# Mutational analysis of a minibinder against an Acuticoccus pyrophosphokinase

The target is 2-amino-4-hydroxy-6-hydroxymethyldihydropteridine pyrophosphokinase from Acuticoccus.

Target sequence: MPCPARAYLALGSNLGDRDALLDGAIARLDAHPDIAVVERSSRHETPALLPEGAPPDWDIPYLNQVISIDTTCAPAVLLAATQQIEADLGRRAAPRWAPRYIDIDILAYGDRVIQAPGIEIPHAGVPSRLFVLAPWAEIAPHWRHPIDGRTVAELLAARST

Starting minibinder sequence: MRVYRLRVPLRVLERSPRARALLRAAERYAERLERDRVARASLRLVLALESYVELTVAFVPDVPDEYAREYFRLKRGFRAAEAEEAAAQ

The two are predicted to dock like this:
Amino acid sequence: MPCPARAYLALGSNLGDRDALLDGAIARLDAHPDIAVVERSSRHETPALLPEGAPPDWDIPYLNQVISIDTTCAPAVLLAATQQIEADLGRRAAPRWAPRYIDIDILAYGDRVIQAPGIEIPHAGVPSRLFVLAPWAEIAPHWRHPIDGRTVAELLAARST
Amino acid sequence: MRVYRLRVPLRVLERSPRARALLRAAERYAERLERDRVARASLRLVLALESYVELTVAFVPDVPDEYAREYFRLKRGFRAAEAEEAAAQ
Repeated sequence: MPCPARAYLALGSNLGDRDALLDGAIARLDAHPDIAVVERSSRHETPALLPEGAPPDWDIPYLNQVISIDTTCAPAVLLAATQQIEADLGRRAAPRWAPRYIDIDILAYGDRVIQAPGIEIPHAGVPSRLFVLAPWAEIAPHWRHPIDGRTVAELLAARST
Repeated sequence: MRVYRLRVPLRVLERSPRARALLRAAERYAERLERDRVARASLRLVLALESYVELTVAFVPDVPDEYAREYFRLKRGFRAAEAEEAAAQ
């Protein structure tokens, strides 16, 4: 039995019953034999990013949340588990920018740095995305990016200036 | 604070001798956590549309990893018992 690692996941939805989909994702993660959900941020609503000329009915706000987990999954196994949960909750092939039932992204896995085909940890968007940083700061403001060197709180403050 | 919550459907405990043995192991684990002063732990029956037993473990800071590993051993066991019962219908 490996030692548990602390990981952070970003959850997002802008299709269907968004709260129910986030609840379902968290419940499925916590049901996984090698995952324990520890903390959850509040849910933050943000506008959809739409290209000019997008269908008006795609203009559905995202509901975003960050959670912490402890896991005995290796990083690749955790990624596979998150992808399976996305599929189980109705993720379908869709055009770029179309509404999404559920996205589950691995933000961080301990202090590991992994850059391999199909897996990038910490997530490439971490330094720049307010919809990730704001909820993350609620539960782990002191987490420090292993490459950038700044904490979540510092990254958030830099984006808010 | 690190709080783990493990729910086991009551129907699995009713149908699976393996799950009942794991429940006794979970009781011993909860007692050990409290005795060793590394966590508050409880086992509760929750009456709901689908009733379940819930193990809650709230660890103190800086707990040796072996206590968290035991939680995952129990969880793996319960999830395996649940899968066996679902397959047997």

All structures, and every gain, loss or unchanged result described here, are computed rather than measured.

## 1. Arg69Val + Tyr71Leu

The starting design serves as the first reference. Both mutations lie in binder helix 3, where Arg69 rests against target Met1, Pro2 and Cys3, and Tyr71 grazes target Ala36. When the pair is applied, contact with the target is predicted to weaken, so the reference stands.

Val69 keeps target Met1 and Cys3 but loses Pro2, and Leu71 makes no lasting contact. Both positions give up a little contact, and this candidate cannot show which matters.

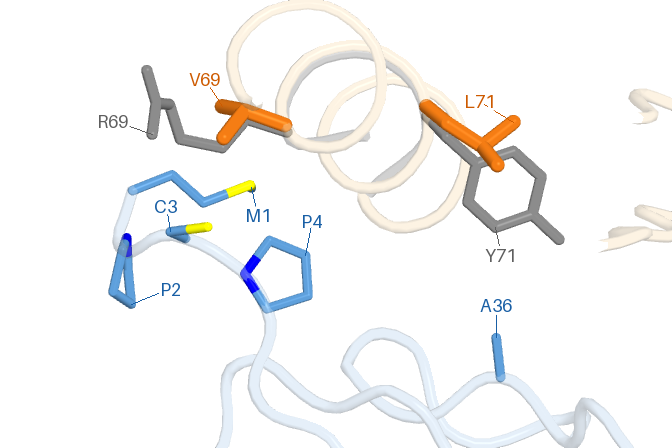
Arg69Val + Tyr71Leu with target Met1, Pro2, Cys3, Pro4 and Ala36; old side chains are gray, new ones orange and target residues blue. Only one of the repeated predictions is pictured each time, with dashes for its possible hydrogen bonds; the description keeps to bonds found in a majority of the models.

## 2. Leu47Glu + Val60Pro + Arg73Glu

Binder loop residues Leu47 and Val60 make no sustained target contact, while Arg73 in helix 3 lies against target Met1. With these mutations, predicted binding weakens, and none is kept.

Glu73 still touches target Met1 and the loop residues remain unengaged, so the contacts do not explain the loss.

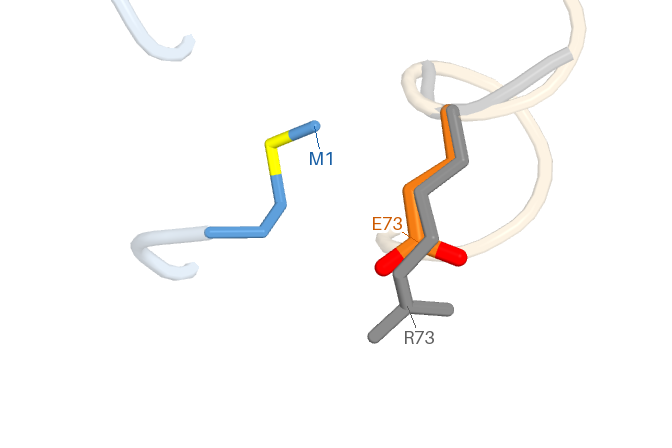
Arg73Glu beside target Met1.

## 3. Phe72Tyr + Arg73Asn + Arg79Glu

In binder helix 3, Phe72 sits among target Met1, Pro4, Asp34, Ile35, Ala36, Asp70 and Thr72. Arg73 touches target Met1, and Arg79 meets target Pro33 and hydrogen-bonds to the Ala31 backbone. In the model, the combination seems to hurt binding severely, and it is discarded.

No reliable bound arrangement emerges. The added hydroxyl of Tyr72 may be hard to bury in so enclosed a site, although the other mutations could contribute.

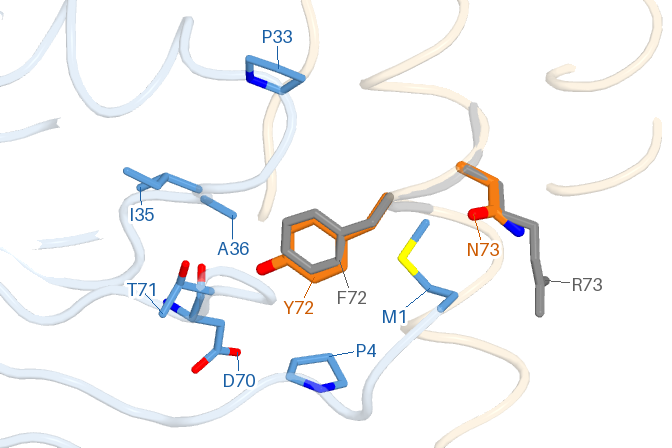
Phe72Tyr + Arg73Asn overlaid on the reference pose, with target Met1, Pro4, Pro33, Ile35, Ala36, Asp70 and Thr71.

## 4. Arg69Gly + Arg79Leu

This candidate replaces binder Arg69, which covers the target's first three residues, and Arg79, which reaches target Ala31 and Pro33. The modelled interface is plausibly much less stable afterwards, and the reference is retained.

Gly69 only brushes target Pro4. Leu79 keeps target Pro33 without the backbone hydrogen bond, and binder Phe72 loses target Met1. Glycine offers no side chain for packing and tends to destabilize helices, making it a likely but unisolated cause.

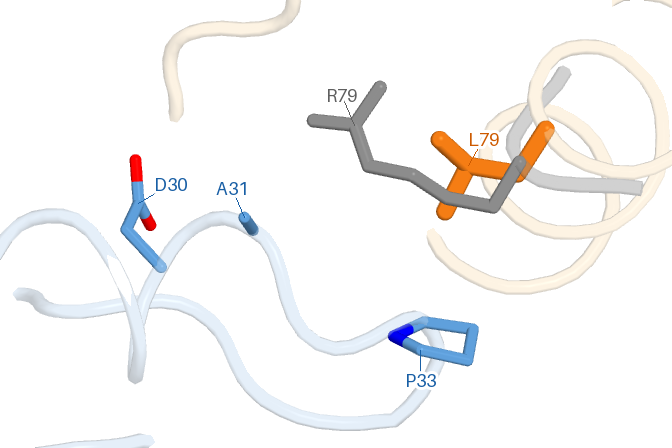
Arg79Leu with target Asp30, Ala31 and Pro33.

## 5. Ala68Arg + Arg69Ile

Ala68 in binder helix 3 touches target Pro4, and its neighbor Arg69 spans target Met1 to Cys3. When both mutations are applied, predicted binding should persist about unchanged. Neither is carried forward.

Arg68 retains target Pro4 and adds a salt bridge to Asp70, while Ile69 holds target Met1 and Cys3. Binder Arg2 gains target Val38, and binder Arg76 loses target Pro33. Gains and losses may cancel; an extra salt bridge does not guarantee improvement.

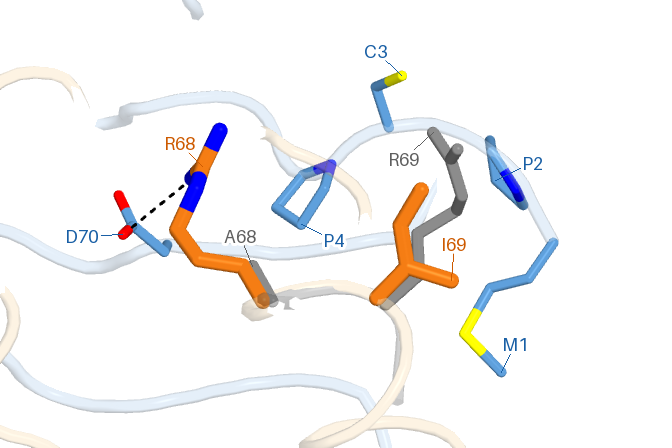
Ala68Arg + Arg69Ile with target Met1, Pro2, Cys3, Pro4 and Asp70.

## 6. Leu45Ile + Val63Ala + Ala68Leu

Binder Leu45 in strand 2 and Val63 in a loop have no persistent target contact; Ala68 meets target Pro4. With these mutations, computed binding improves, and the candidate becomes the reference.

Of the new residues, only Leu68 engages the target, again at Pro4. Its larger nonpolar side chain may cover the proline ring better, but effects of Ile45 and Ala63 on the binder's fold cannot be excluded.

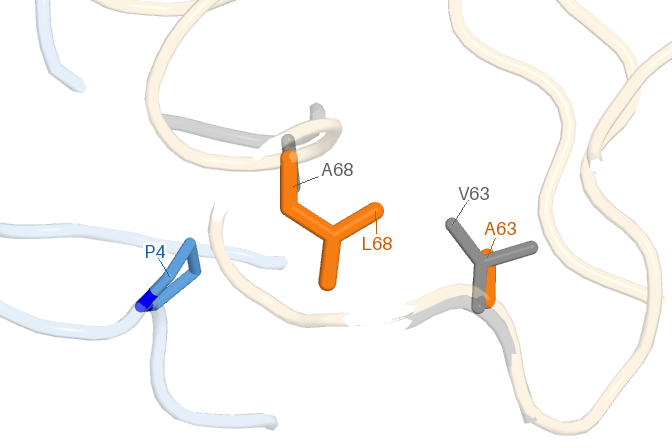
Val63Ala + Ala68Leu with target Pro4.

## 7. Arg69Val + Arg79His

Binder Arg69 still lies along target Met1, Pro2 and Cys3, while Arg79 touches target Pro33 and bonds to the Ala31 backbone. The pair seems to help predicted binding, and both mutations enter the reference.

Val69 keeps target Met1 and Cys3, and His79 keeps target Pro33. The Pro2 contact and Ala31 bond thus appear dispensable, though their loss does not explain the gain. Arg69Val also occurs in candidate 1, so the opposite outcomes presumably reflect its partner mutations or the changed background.

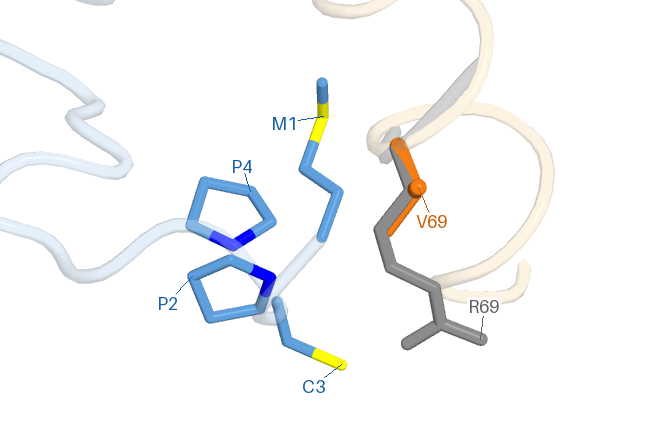
Arg69Val with target Met1, Pro2, Cys3 and Pro4.

## 8. Phe72Gln + Arg76Glu

Binder Phe72 occupies the center of the site. One helical turn away, Arg76 touches target Met1 and forms a salt bridge with target Asp34. After these mutations the computed interface is plausibly far less stable, and the reference is unchanged.

The binder cannot be placed with confidence. Glutamine removes the aromatic ring, and glutamate puts negative charge where an aspartate was the partner; either could disrupt docking.

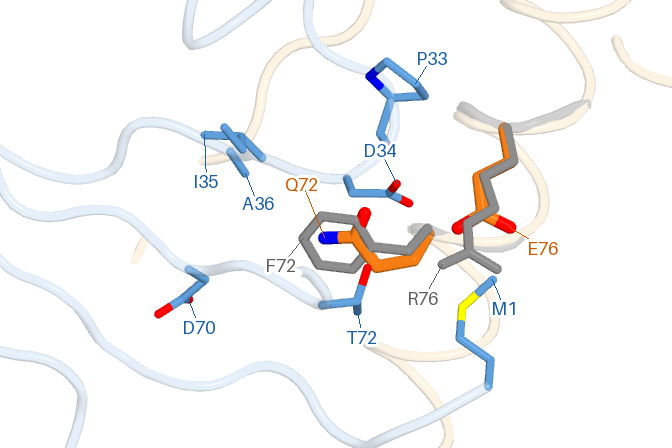
Phe72Gln + Arg76Glu overlaid on the reference pose, with target Met1, Pro33, Asp34, Ile35, Ala36, Asp70 and Thr72.

## 9. Val3Trp + Tyr4Ser

In binder strand 1, Val3 skims target Val37 and Val38, while Tyr4 lies against target Ala36 and Asp70 and hydrogen-bonds to the latter. When the mutations are applied, contact with the target is expected to weaken sharply. Both are dropped.

Trp3 remains peripheral, and Ser4 only grazes target Ala36 to Val38. Binder Arg2 loses its salt bridge to target Asp70, and binder Asp65 loses target Cys3. New contacts, including a bridge from binder Lys75 to target Asp30, do not compensate. Losing both polar links to target Asp70 is a likely cause.

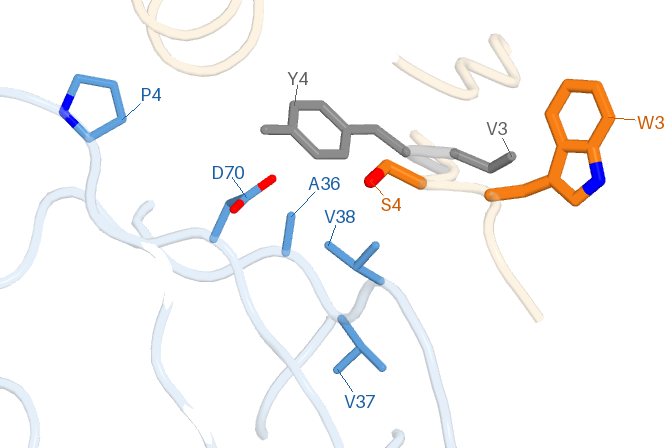
Val3Trp + Tyr4Ser with target Pro4, Ala36, Val37, Val38 and Asp70.

## 10. Leu33Ala + Leu47Ala + Val60Pro

Binder Leu33 in helix 2 and loop residues Leu47 and Val60 all lack stable target contacts. With these mutations, predicted binding holds roughly steady, and the reference is kept.

The replacements also stay clear of the target. Val60Pro is tolerated here, which suggests that the loss in candidate 2 owes more to one or both of its glutamates.

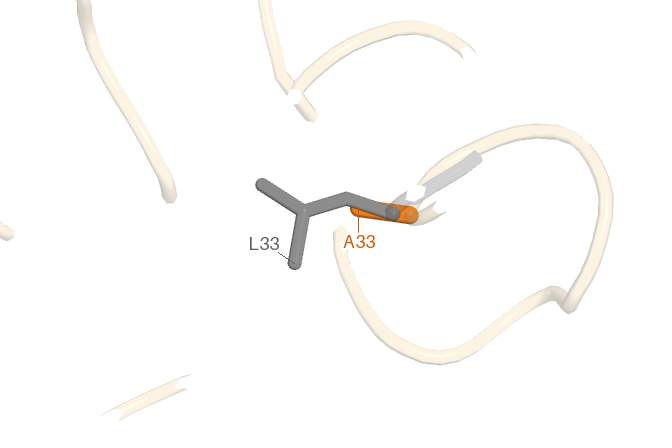
Leu33Ala, with no target residue near enough to draw.

## 11. Arg2Lys + Asp65Pro

Arg2 in binder strand 1 forms a salt bridge with target Asp70, close to the like-charged target Arg6. Binder Asp65 in helix 3 touches target Cys3. The pair seems to hurt modelled binding greatly and is not adopted.

Lys2 lies against target Val38 and Glu39 and makes no bridge. Pro65 keeps target Cys3, although binder Val69 loses it. Added packing by binder Tyr4 and Leu68 is insufficient. Lysine preserves charge but may lack the reach and geometry of arginine; a cost from the proline is also possible.

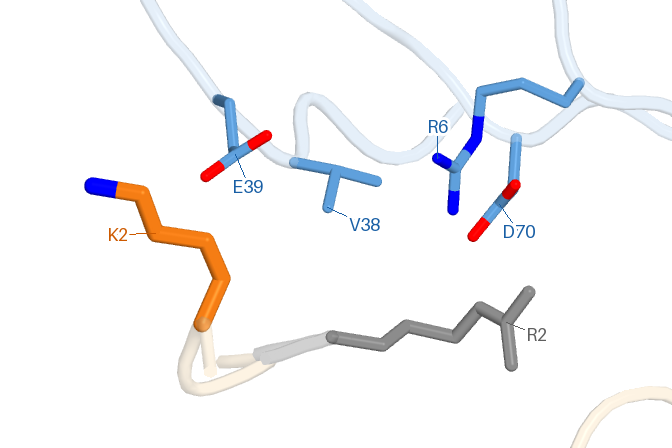
Arg2Lys with target Arg6, Val38, Glu39 and Asp70.

## 12. Phe72Glu + Arg73Lys + Lys75Gln

Binder Phe72 fills the central site and Arg73 touches target Met1. Lys75, on the same helix, contacts target Pro33 and hydrogen-bonds to the backbone of target Asp30, His32 and Ile35. The predicted interface after these mutations is plausibly much less stable, so the reference remains.

No dependable complex is obtained. Burying a carboxylate in place of phenylalanine is probably costly, and neutral glutamine may poorly replace an ammonium group among backbone carbonyls.

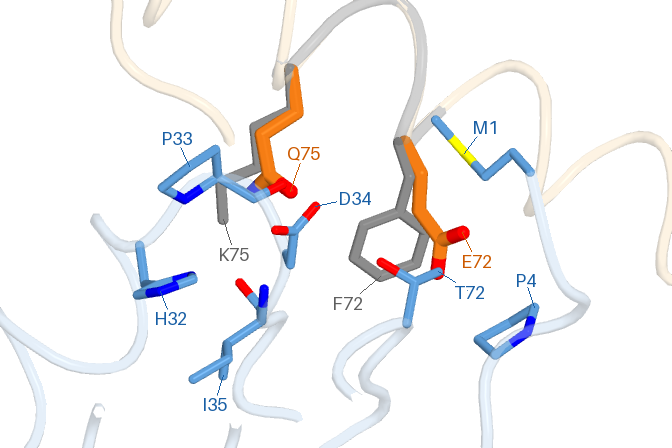
Phe72Glu + Lys75Gln overlaid on the reference pose, with target Met1, Pro4, His32, Pro33, Asp34, Ile35 and Thr72.

## 13. Phe72Pro + His79Arg

This candidate replaces the binder's central Phe72 and returns His79, which rests on target Pro33, to arginine. When both mutations are applied, modelled contact with the target should weaken drastically. Neither is retained.

The binding mode is unresolved. Arg79 supports a defined complex in the starting design, so suspicion falls on proline, which removes the aromatic ring and may distort helix 3.

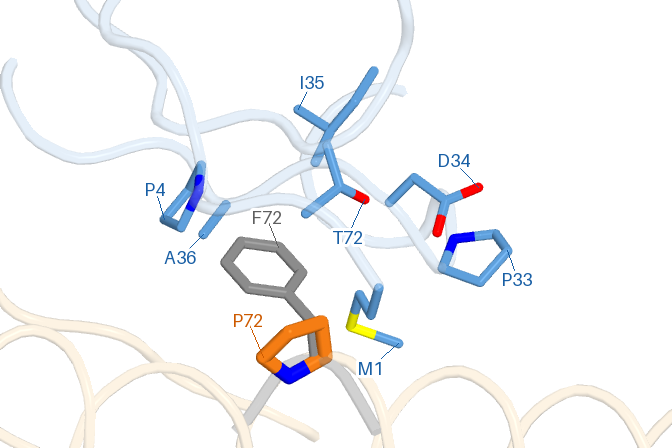
Phe72Pro overlaid on the reference pose, with target Met1, Pro4, Pro33, Asp34, Ile35, Ala36 and Thr72.

## 14. Glu31Arg + Arg37Gly

Neither Glu31 in binder helix 2 nor Arg37 in a binder loop contacts the target consistently. With this pair, predicted binding improves, and the candidate becomes the reference.

Arg31 and Gly37 do not engage the target either, so the contacts offer no explanation. An indirect effect on the binder's conformation is possible.

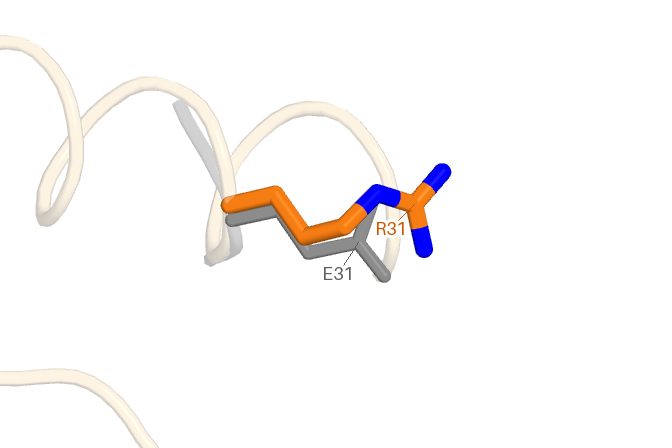
Glu31Arg, with no target residue within drawing range.

## 15. Arg5Ile + Phe72Trp

Arg5 in binder strand 1 lightly touches target Asp30, while binder Phe72 reaches target Met1, Pro4, Asp34 to Ala36, Asp70 and Thr72. The mutations seem to hurt computed binding badly and are set aside.

Ile5 remains marginal. Trp72 keeps all the old partners except target Met1, and binder Val69 loses target Cys3. The larger ring may displace the target's N-terminal segment, though its effect is not separated from that of Ile5.

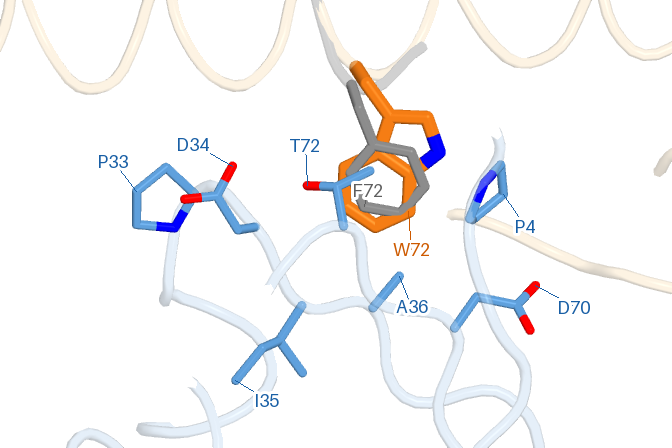
Phe72Trp with target Pro4, Pro33, Asp34, Ile35, Ala36, Asp70 and Thr72.

## 16. Arg2Lys + Val3Met

Binder Arg2 pairs with target Asp70, and Val3 just reaches target Val37. After these mutations the modelled interface is plausibly far less stable, and the reference stands.

Lys2 again trades the bridge for target Val38 and Glu39, this time staying near target Arg6, while Met3 makes only glancing contact. Despite added packing elsewhere, binder Val69 loses target Cys3 and binder Lys75 loses its bond to target His32. The parallel with candidate 11 suggests a specific need for arginine.

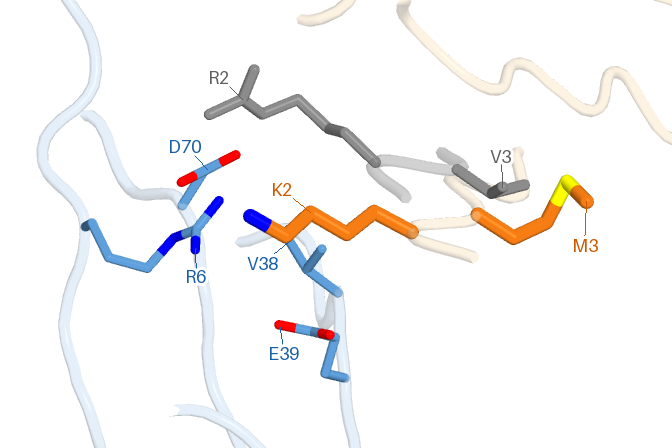
Arg2Lys + Val3Met with target Arg6, Val38, Glu39 and Asp70.

## 17. Tyr4Ile + Lys75Val

Binder Tyr4 contacts target Ala36 and bonds to Asp70, while binder Lys75 bonds to the target backbone at Asp30, His32 and Ile35. When the pair is applied, contact with the target is predicted to weaken greatly, and the candidate is discarded.

No trustworthy placement results. Neither aliphatic side chain can form hydrogen bonds, so two polar anchors are probably lost together.

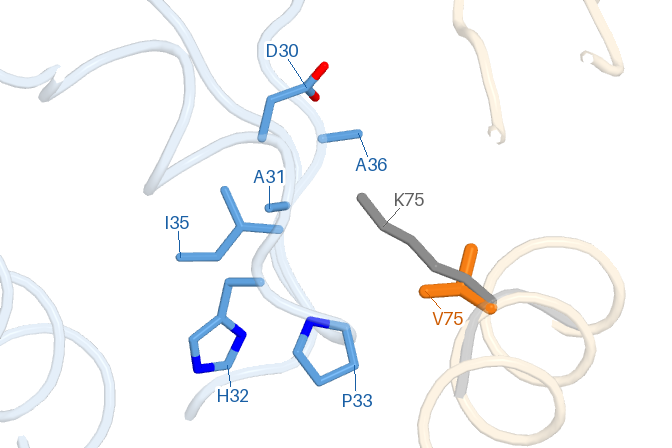
Lys75Val overlaid on the reference pose, with target Asp30, Ala31, His32, Pro33, Ile35 and Ala36.

## 18. Tyr4His + Arg76Asn

Binder Tyr4 engages target Ala36 and Asp70, and binder Arg76 touches target Met1 and bridges to Asp34. With these mutations, computed binding weakens markedly, leaving the reference in place.

His4 still bonds to target Asp70, and Asn76 bonds to target Asp34 and the Pro33 backbone. However, the salt bridge disappears, binder Asp65 and Val69 lose target Cys3, and binder Phe72 loses target Pro4. Hydrogen bonds from shorter side chains apparently do not replace the charge pairing and packing.

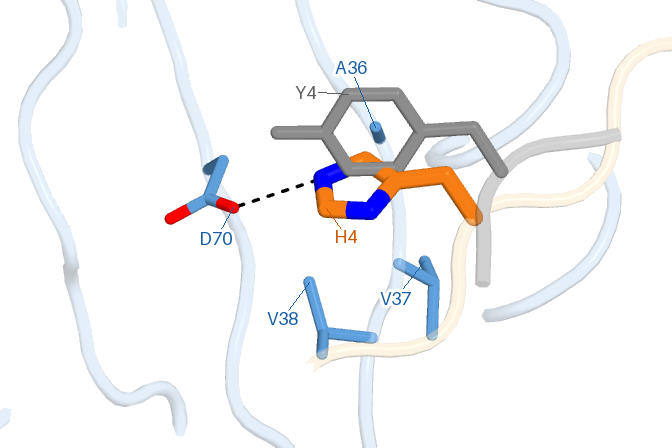
Tyr4His with target Ala36, Val37, Val38 and Asp70.

## Final design and target preferences

Candidate 14 is the best design, with a confidently modelled interface and far better predicted binding than the start. It carries Glu31Arg + Arg37Gly + Leu45Ile + Val63Ala + Ala68Leu + Arg69Val + Arg79His.

Final sequence: MRVYRLRVPLRVLERSPRARALLRAAERYARRLERDGVARASLRIVLALESYVELTVAFVPDAPDEYLVEYFRLKRGFHAAEAEEAAAQ

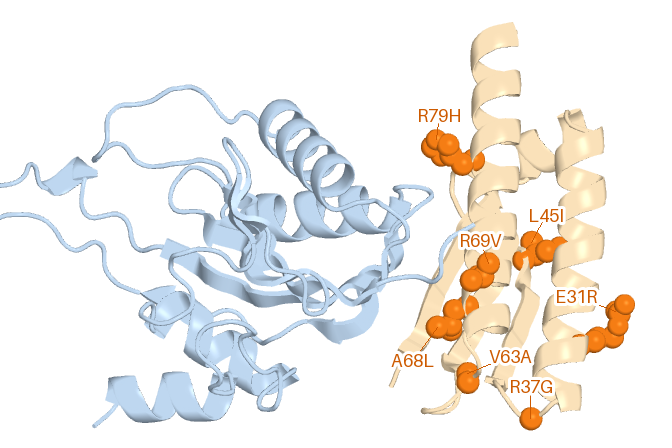
The final complex, with the target pale blue, the binder pale orange and side chains that differ from the start as orange spheres.

The predictions favor a binder helix that places Phe72 between the target's N-terminal segment, Asp34 to Ala36, Asp70 and Thr72. Around it they favor long polar side chains: binder Lys75 for the target backbone at Asp30, His32 and Ile35, binder Arg76 for target Asp34, and strand residues Arg2 and Tyr4 for target Asp70. At the rim, the favored combinations set uncharged binder Leu68 and Val69 against target Pro4, Met1 and Cys3, and binder His79 against target Pro33.

Because mutations are always tested together, these assignments remain inferences. The predictions disfavor polar, charged, larger or helix-breaking replacements for binder Phe72, lysine at position 2, smaller residues at position 4, glycine at position 69, and loss of positive charge at positions 75 and 76.